The target was a bacterial GPW/gp25 family protein.

Target sequence: MLFAADADDIRQAILLILQTAPGERVMLPGFGCRINELVFAAGNAATRSLAELYVKQALDRWEPRIQLLAVNTTIAPALPQCLQIAVDYLIRDRNRPDNLVYPFYLK

Starting nanobody, numbered sequentially along the chain: QVQLVESGGGLVQPGGSLRLSCAASRSLSSFLAMGWYRQAPGKERESVASHTRAGWIYYADSVKGRFTISRDNAKNTVYLQMNSLKPEDTAVYYCTTIDRATREISWGQGTQVTVSS

Modelled complex:
């Protein structure tokens, strides 16, 4: 079945968007996610809310194959420098919910 | 298992209004999202509106400004207010939910909306 390949392509595209800072792609300077602006921020509620906003803005703009359902952040006690960003989304063409966790490290 | 009971469909003239309701058998807090799809004869099913647990609301371009999704948590009910109805809005409308824990989609039986003079 091609559904698994489509889902994998979408997951890779999401990760690429989240890992790319705006301005990194010369030919497409708006592409990416502003989350790297938070690399030196404190791991508090304001930072988590801003991370969630930046992720939503990036994925809404750059991944039209999905509808975002939720973006939630947590900090595991064992990894206080790591913001665990859980993304829940619906793959529109398949009406298929999916999810991923993107670890974002604060300095 | 969730049960979804739609109501409010019917025959209406162009320019008219209808309000669809969907009563869920569980608390709305148990869903990642709830919303409405529709399927017109000879067409694929399409998303009309959705309301996520986070409070994000999405509309199809064809219904923006005319349709409003809302919910009443006390009644476990999701609504679709449809104003300025057009013949192209004629379809079976389905209530949908996405389970927060399992991420499974549930569908209602559908309610017919017919916009005709």
């Amino acid at each position: 079945m091609l559904f698994a390949a489509d889902a994998d392509d979408i997951r890779q595209a999401i990760l690429l968007i989240l890992q790319t800072a705006p301005g990194e792609r010369v030919m497409l300077p708006g592409f990416g996610c502003r989350i790297n602006e938070l690399v030196f921020a404190a791991g508090n509620a304001a930072t988590r809310s801003l991370a969630e906003l930046y992720v939503k803005q990036a994925l809404d703009r750059w991944e039209p194959r999905i509808q975002l359902l939720a973006v939630n952040t947590t900090i595991a006690p064992a990894l206080p420098q790591c913001l665990q960003i859980a993304v829940d989304y619906l793959i529109r063409d398949r009406n298929r919910p999916d999810n991923l966790v993107y670890p974002f490290y604060l300095k | 298992q969730v049960q979804l009971v739609e109501s409010g469909g019917g025959l209406v003239q162009p320019g008219g209004s209808l309000r669809l309701s969907c009563a869920a058998s569980r608390s709305l807090s148990s869903f990642l999202a709830m919303g409405w799809y529709r399927q017109a004869p000879g067409k694929e099913r399409e998303s009309v509106a959705s309301h996520t647990r986070a409070g994000w609301i999405y509309y199809a371009d064809s219904v923006k400004g005319r349709f409003t999704i809302s919910r009443d948590n006390a009644k476990n009910t999701v609504y679709l207010q449809m104003n300025s109805l057009k013949p192209e809005d004629t379809a079976v409308y389905y209530c949908t939910t996405i389970d927060r824990a399992t991420r499974e989609i549930s569908w209602g039986q559908g309610t017919q909306v017919t916009v005709s003079s």

Every structure and outcome here reflects a model's prediction of the interface, not a laboratory measurement.

## Ile105 to Met

Versus the starting design, our first reference, Ile105 to Met in CDR3 was predicted to bind better. Isoleucine had rested against the target's Pro97, whereas methionine lay against its Asn95. The longer, unbranched side chain may have adapted more easily to this surface. This variant became the reference.

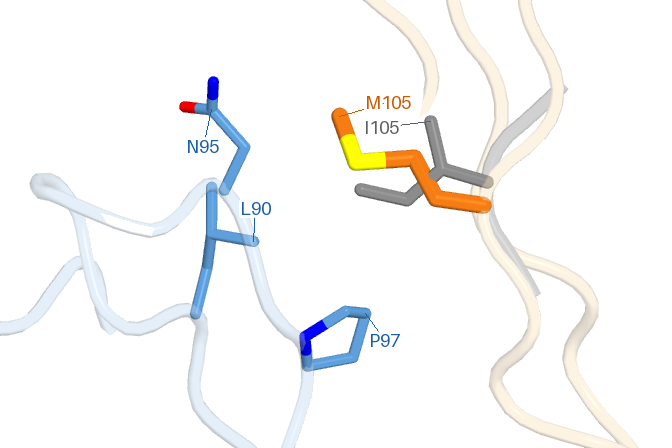
Ile105 to Met near target Leu90, Asn95 and Pro97, with the old side chain gray, the new one orange and target residues blue. These views use one predicted model apiece and draw its polar contacts as dashes; the discussion ignores those that don't recur across predictions.

## Ser50 to Tyr

For Ser50 to Tyr in CDR2, predicted binding was lower. Serine's hydrogen bond to the target's Gln67 disappeared, and tyrosine leaned on target Leu90 instead. That nonpolar contact apparently did not make up for losing a small, well-placed hydroxyl, and serine stayed.

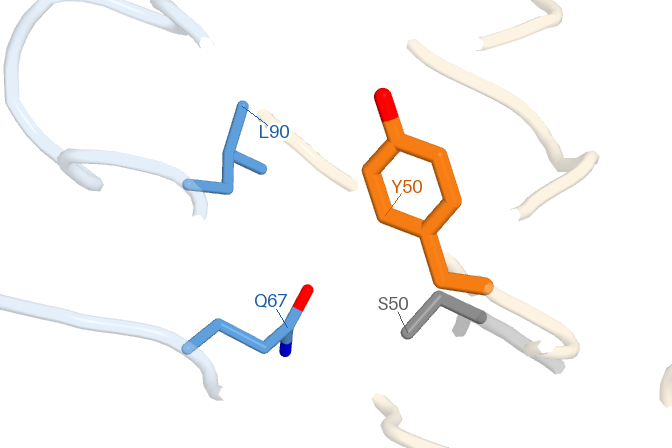
Ser50 to Tyr, with target Gln67 and Leu90.

## Ala101 to Pro

With Ala101 to Pro installed in CDR3, the nanobody was expected to be a roughly equivalent binder. Neither residue made lasting contact with the target, and the loop seemed to tolerate proline's rigidity without profiting from it. The substitution was not carried forward.

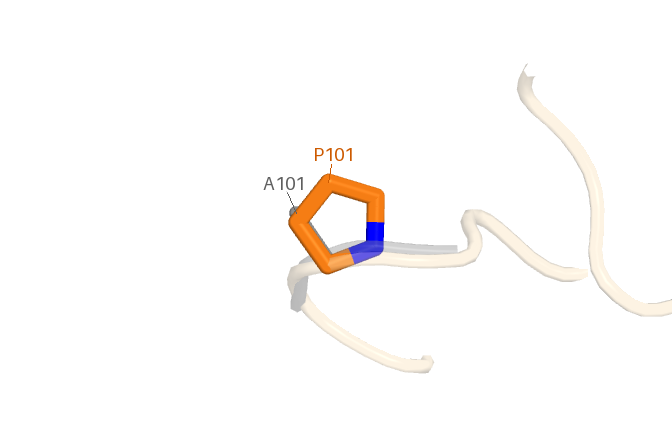
Ala101 to Pro, with no target residue close enough to draw.

## Thr52 to Ile

Against the target, the Thr52 to Ile form was predicted to perform far worse than the reference. This CDR2 threonine had sat against the target's Leu69, but the variant could not be placed reliably. Isoleucine might seem a natural partner for leucine, yet it adds bulk and removes a hydroxyl, and either could have mattered. Threonine was kept.

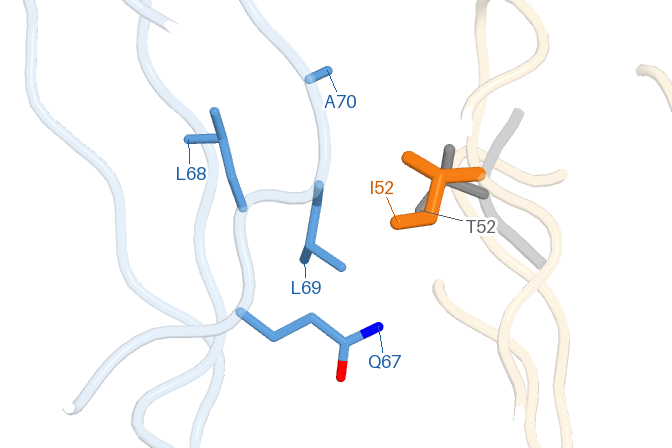
Thr52 to Ile beside target Gln67, Leu68, Leu69 and Ala70.

## Leu32 to Phe

The Leu32 to Phe variant, in CDR1, performed far worse than the reference in the prediction and was dropped. Leucine had lain against the target's Asp88, while phenylalanine left the binding arrangement uncertain. One possible reading is that a broad, rigid ring did not fit there.

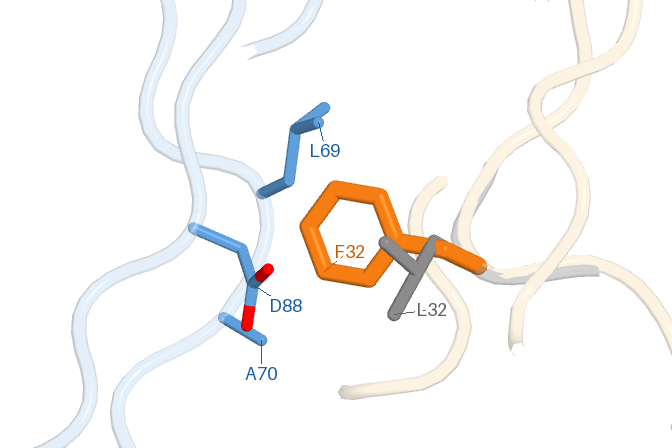
Leu32 to Phe, overlaid on the earlier design's pose, with target Leu69, Ala70 and Asp88.

## Ile98 to Arg

Ile98 to Arg in CDR3 was predicted to be strongly affinity-reducing. Isoleucine had nestled against the target's Leu69 and Pro97, and with arginine no convincing complex emerged. Burying a charge against such a nonpolar patch is usually costly, which may explain the loss. Isoleucine remained.

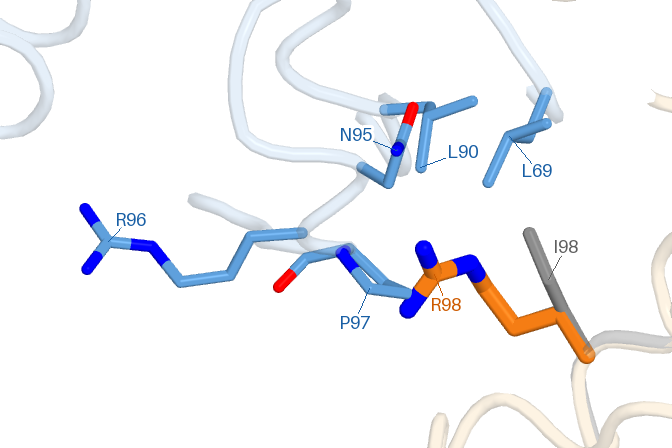
Ile98 to Arg, overlaid on the earlier design's pose, near target Leu69, Leu90 and Pro97.

## Leu32 to Val

Versus the reference, Leu32 to Val was computed to bind far worse. Where leucine had reached the target's Asp88, the valine variant gave no dependable pose to inspect. So going smaller had fared as poorly as going larger, suggesting that leucine's particular shape mattered. The reference stood.

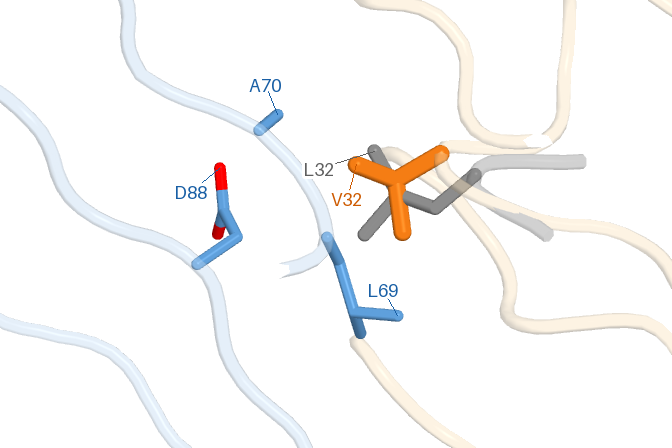
Leu32 to Val, with target Leu69, Ala70 and Asp88.

## Leu32 to Pro

For Leu32 to Pro, modelled binding was far lower, and the nanobody's position on the target was unresolved. Proline restricts the backbone and may have distorted CDR1. But the simplest inference covering phenylalanine, valine and proline is that none reproduced leucine's fit beside the target's Asp88. Leucine stayed.

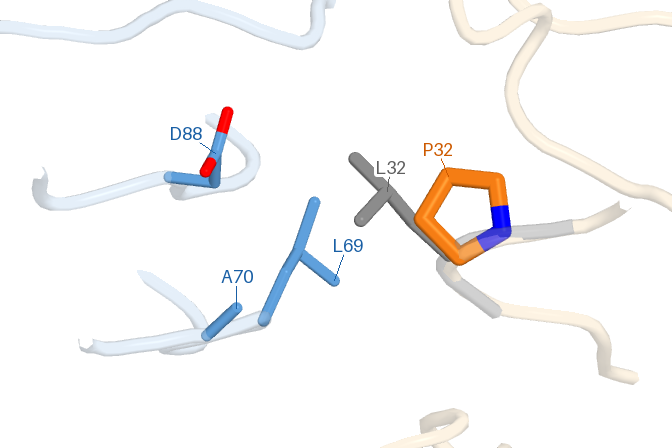
Leu32 to Pro, overlaid on the earlier design's pose, with target Leu69, Ala70 and Asp88.

## Trp56 to Asp

With Trp56 to Asp installed in CDR2, the nanobody was predicted to be an inferior binder. Tryptophan had covered the target's Lys56, Leu68, Leu69, Ala70 and Val71. Aspartate formed a salt bridge with that lysine, but also brought its negative charge near target Asp60.

The binder's neighbouring residues shifted too. Thr52 gained contact with target Gln67 and Leu68, including a hydrogen bond to the Leu68 backbone, while Tyr58 lost its own bond to that backbone and its contact with Gln67. The salt bridge probably could not repay the lost surface and the repulsion, and tryptophan was retained.

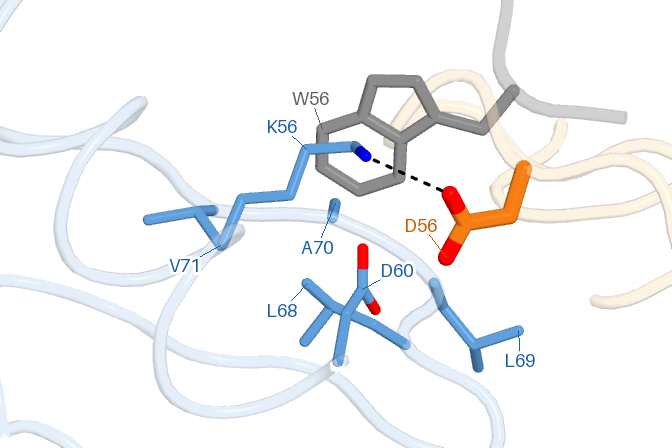
Binder Trp56 to Asp, with target Lys56, Asp60 and Leu68 through Val71.

## Tyr58 to Arg

Against the target, the Tyr58 to Arg form was expected to perform far worse than the reference. This CDR2 tyrosine had lain along the target's Gln67 and hydrogen-bonded to the backbone of its Leu68. No trustworthy pose was found for arginine, whose flexible chain may have been a poor stand-in for a hydroxyl held on a ring. The variant was set aside.

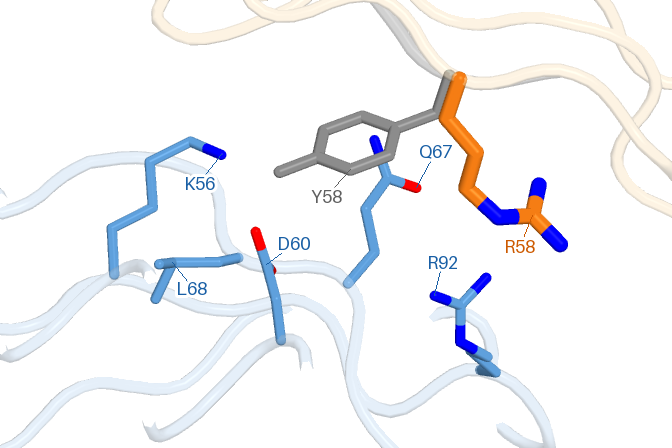
Tyr58 to Arg among target Lys56, Asp60, Gln67, Leu68 and Arg92.

## Asp99 to Pro

The Asp99 to Pro variant, in CDR3, performed far better than the reference in the prediction. Notice that neither residue held a stable contact with the target. The changes appeared over in CDR2, where Thr52 gained contact with target Leu68 and a hydrogen bond to its backbone, and Arg53 formed a backbone-to-backbone hydrogen bond with target Leu69. Meanwhile, the binder's Trp56 let go of target Leu69, Ala70 and Val71.

Proline may have steadied CDR3 in a useful shape, or removing the charge may have helped; the contacts do not settle which. This variant, which also carried Met105, became the reference.

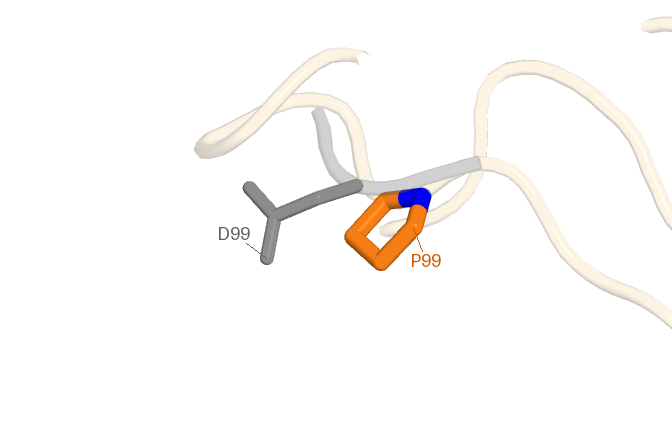
Binder Asp99 to Pro, with no target residue near enough to show.

## Tyr58 to Arg alongside Pro99

On the new reference, Tyr58 to Arg was again predicted to be strongly affinity-reducing. Tyrosine now touched the target's Arg92 as well as Gln67, and still bonded to the Leu68 backbone. Arginine lost all of this and put its positive charge near Arg92, suggesting repulsion as an added cost. The binder's Thr52 gained contact with target Gln67, but its Ala54 backbone lost a hydrogen bond to target Lys56. Tyrosine stayed.

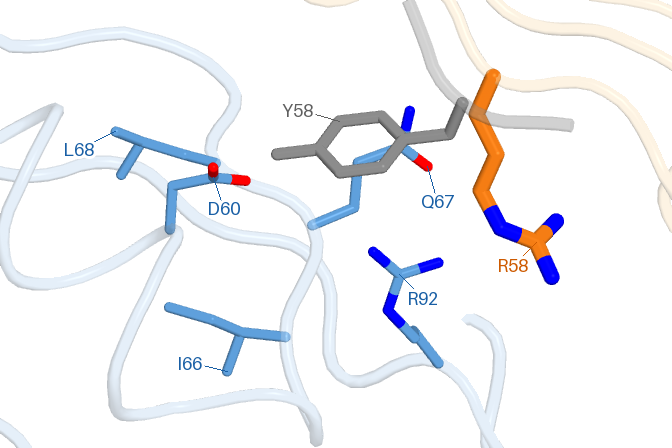
Tyr58 to Arg, with target Asp60, Ile66, Gln67, Leu68 and Arg92.

## Ala33 to Arg

Versus the reference, Ala33 to Arg in CDR1 was predicted to bind far worse. Alanine had only grazed the target's Leu69, yet the variant could not be positioned with any certainty. A light contact need not mean spare room, and arginine was perhaps too large or too charged for this spot. Alanine was kept.

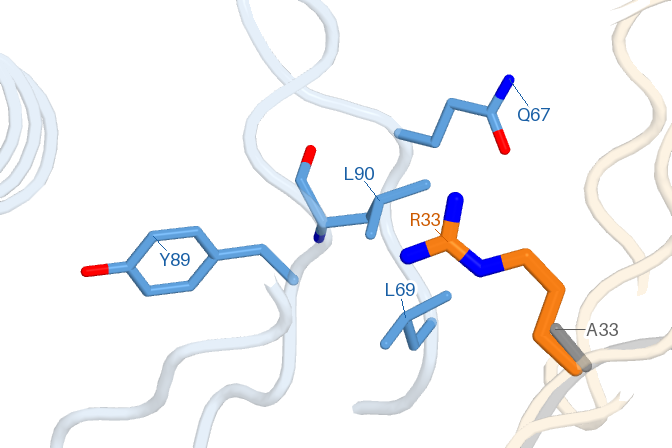
Ala33 to Arg, overlaid on the earlier design's pose, with target Gln67, Leu69, Tyr89 and Leu90.

## Arg103 to His

For Arg103 to His in CDR3, computed binding was far lower. Arginine had formed a salt bridge with the target's Asp88. Histidine hydrogen-bonded to the same aspartate and added contacts with target Pro97 and Asp98. Because histidine is shorter and mostly uncharged, the charge pairing was likely worth more than the extra contact. Arginine remained.

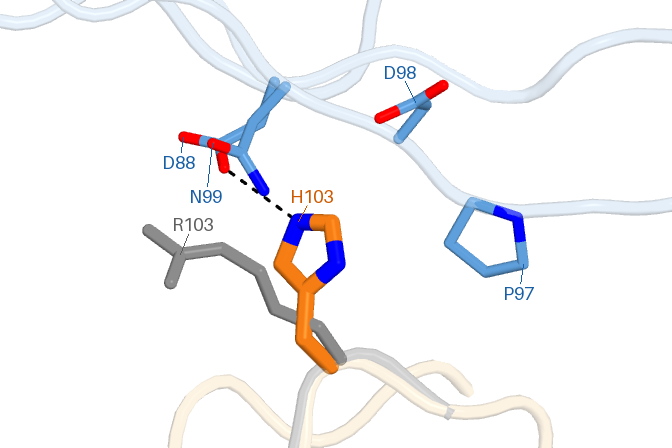
Arg103 to His, with target Asp88, Pro97, Asp98 and Asn99.

## Tyr58 to Leu

With Tyr58 to Leu installed, the nanobody was expected to be a far inferior binder. Leucine still touched the target's Gln67, as the binder's Thr52 now did, but lost the contact with target Arg92 and the hydrogen bond to the Leu68 backbone. Leucine is neutral, so repulsion cannot explain every loss at this position; the missing ring and hydroxyl seem the common thread. The reference was unchanged.

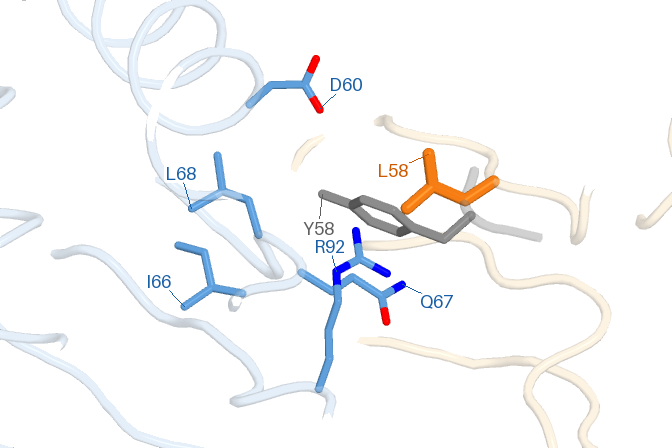
Tyr58 to Leu, with target Asp60, Ile66, Gln67, Leu68 and Arg92.

## Ser50 to Gly

Against the target, the Ser50 to Gly form was predicted to perform far worse than the reference. Glycine removed the hydroxyl that had bonded to the target's Gln67, and no reliable complex emerged. Added flexibility may have contributed, but together with the tyrosine result, this pointed to that hydrogen bond as important. Serine was retained.

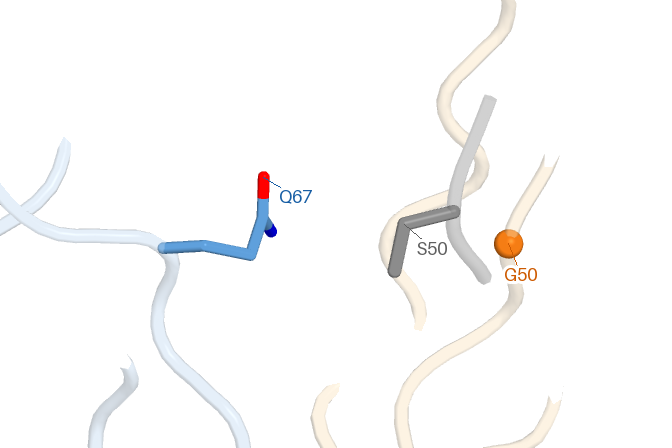
Ser50 to Gly, with target Gln67.

## The resulting design and its lessons

The best design overall combined Ile105 to Met with Asp99 to Pro. It was predicted to bind far better than the starting nanobody, with moderate confidence in the modelled interface.

Final sequence: QVQLVESGGGLVQPGGSLRLSCAASRSLSSFLAMGWYRQAPGKERESVASHTRAGWIYYADSVKGRFTISRDNAKNTVYLQMNSLKPEDTAVYYCTTIPRATREMSWGQGTQVTVSS

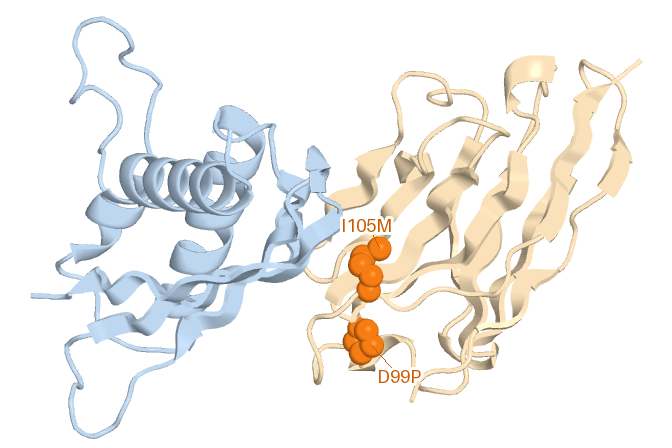
The whole final complex, with the target pale blue, the binder pale orange and the side chains that differ from the start as orange spheres.

So what did this target want? The predictions favored a CDR2 lying along the target strand from Gln67 to Leu69. That meant small hydroxyl side chains at binder positions 50 and 52, backbone hydrogen bonds from Arg53 and Ala54, a broad aromatic face at Trp56, and both ring and hydroxyl at Tyr58.

Elsewhere on the binder, they favored leucine at 32 against target Leu69 and Asp88, a small residue at 33, nonpolar Ile98 against target Leu69 and Pro97, and positive Arg103 paired with target Asp88. Framework Tyr37 hydrogen-bonded to target Asn95, though it was never varied. Methionine was preferred at 105, where it finally rested against target Pro97, and proline at 99 apparently helped indirectly.

The predictions argued against placing new charges on nonpolar patches or beside like charges, resizing closely fitted side chains, and trading the hydrogen bond of Ser50 or the salt bridge of Arg103 for other contacts.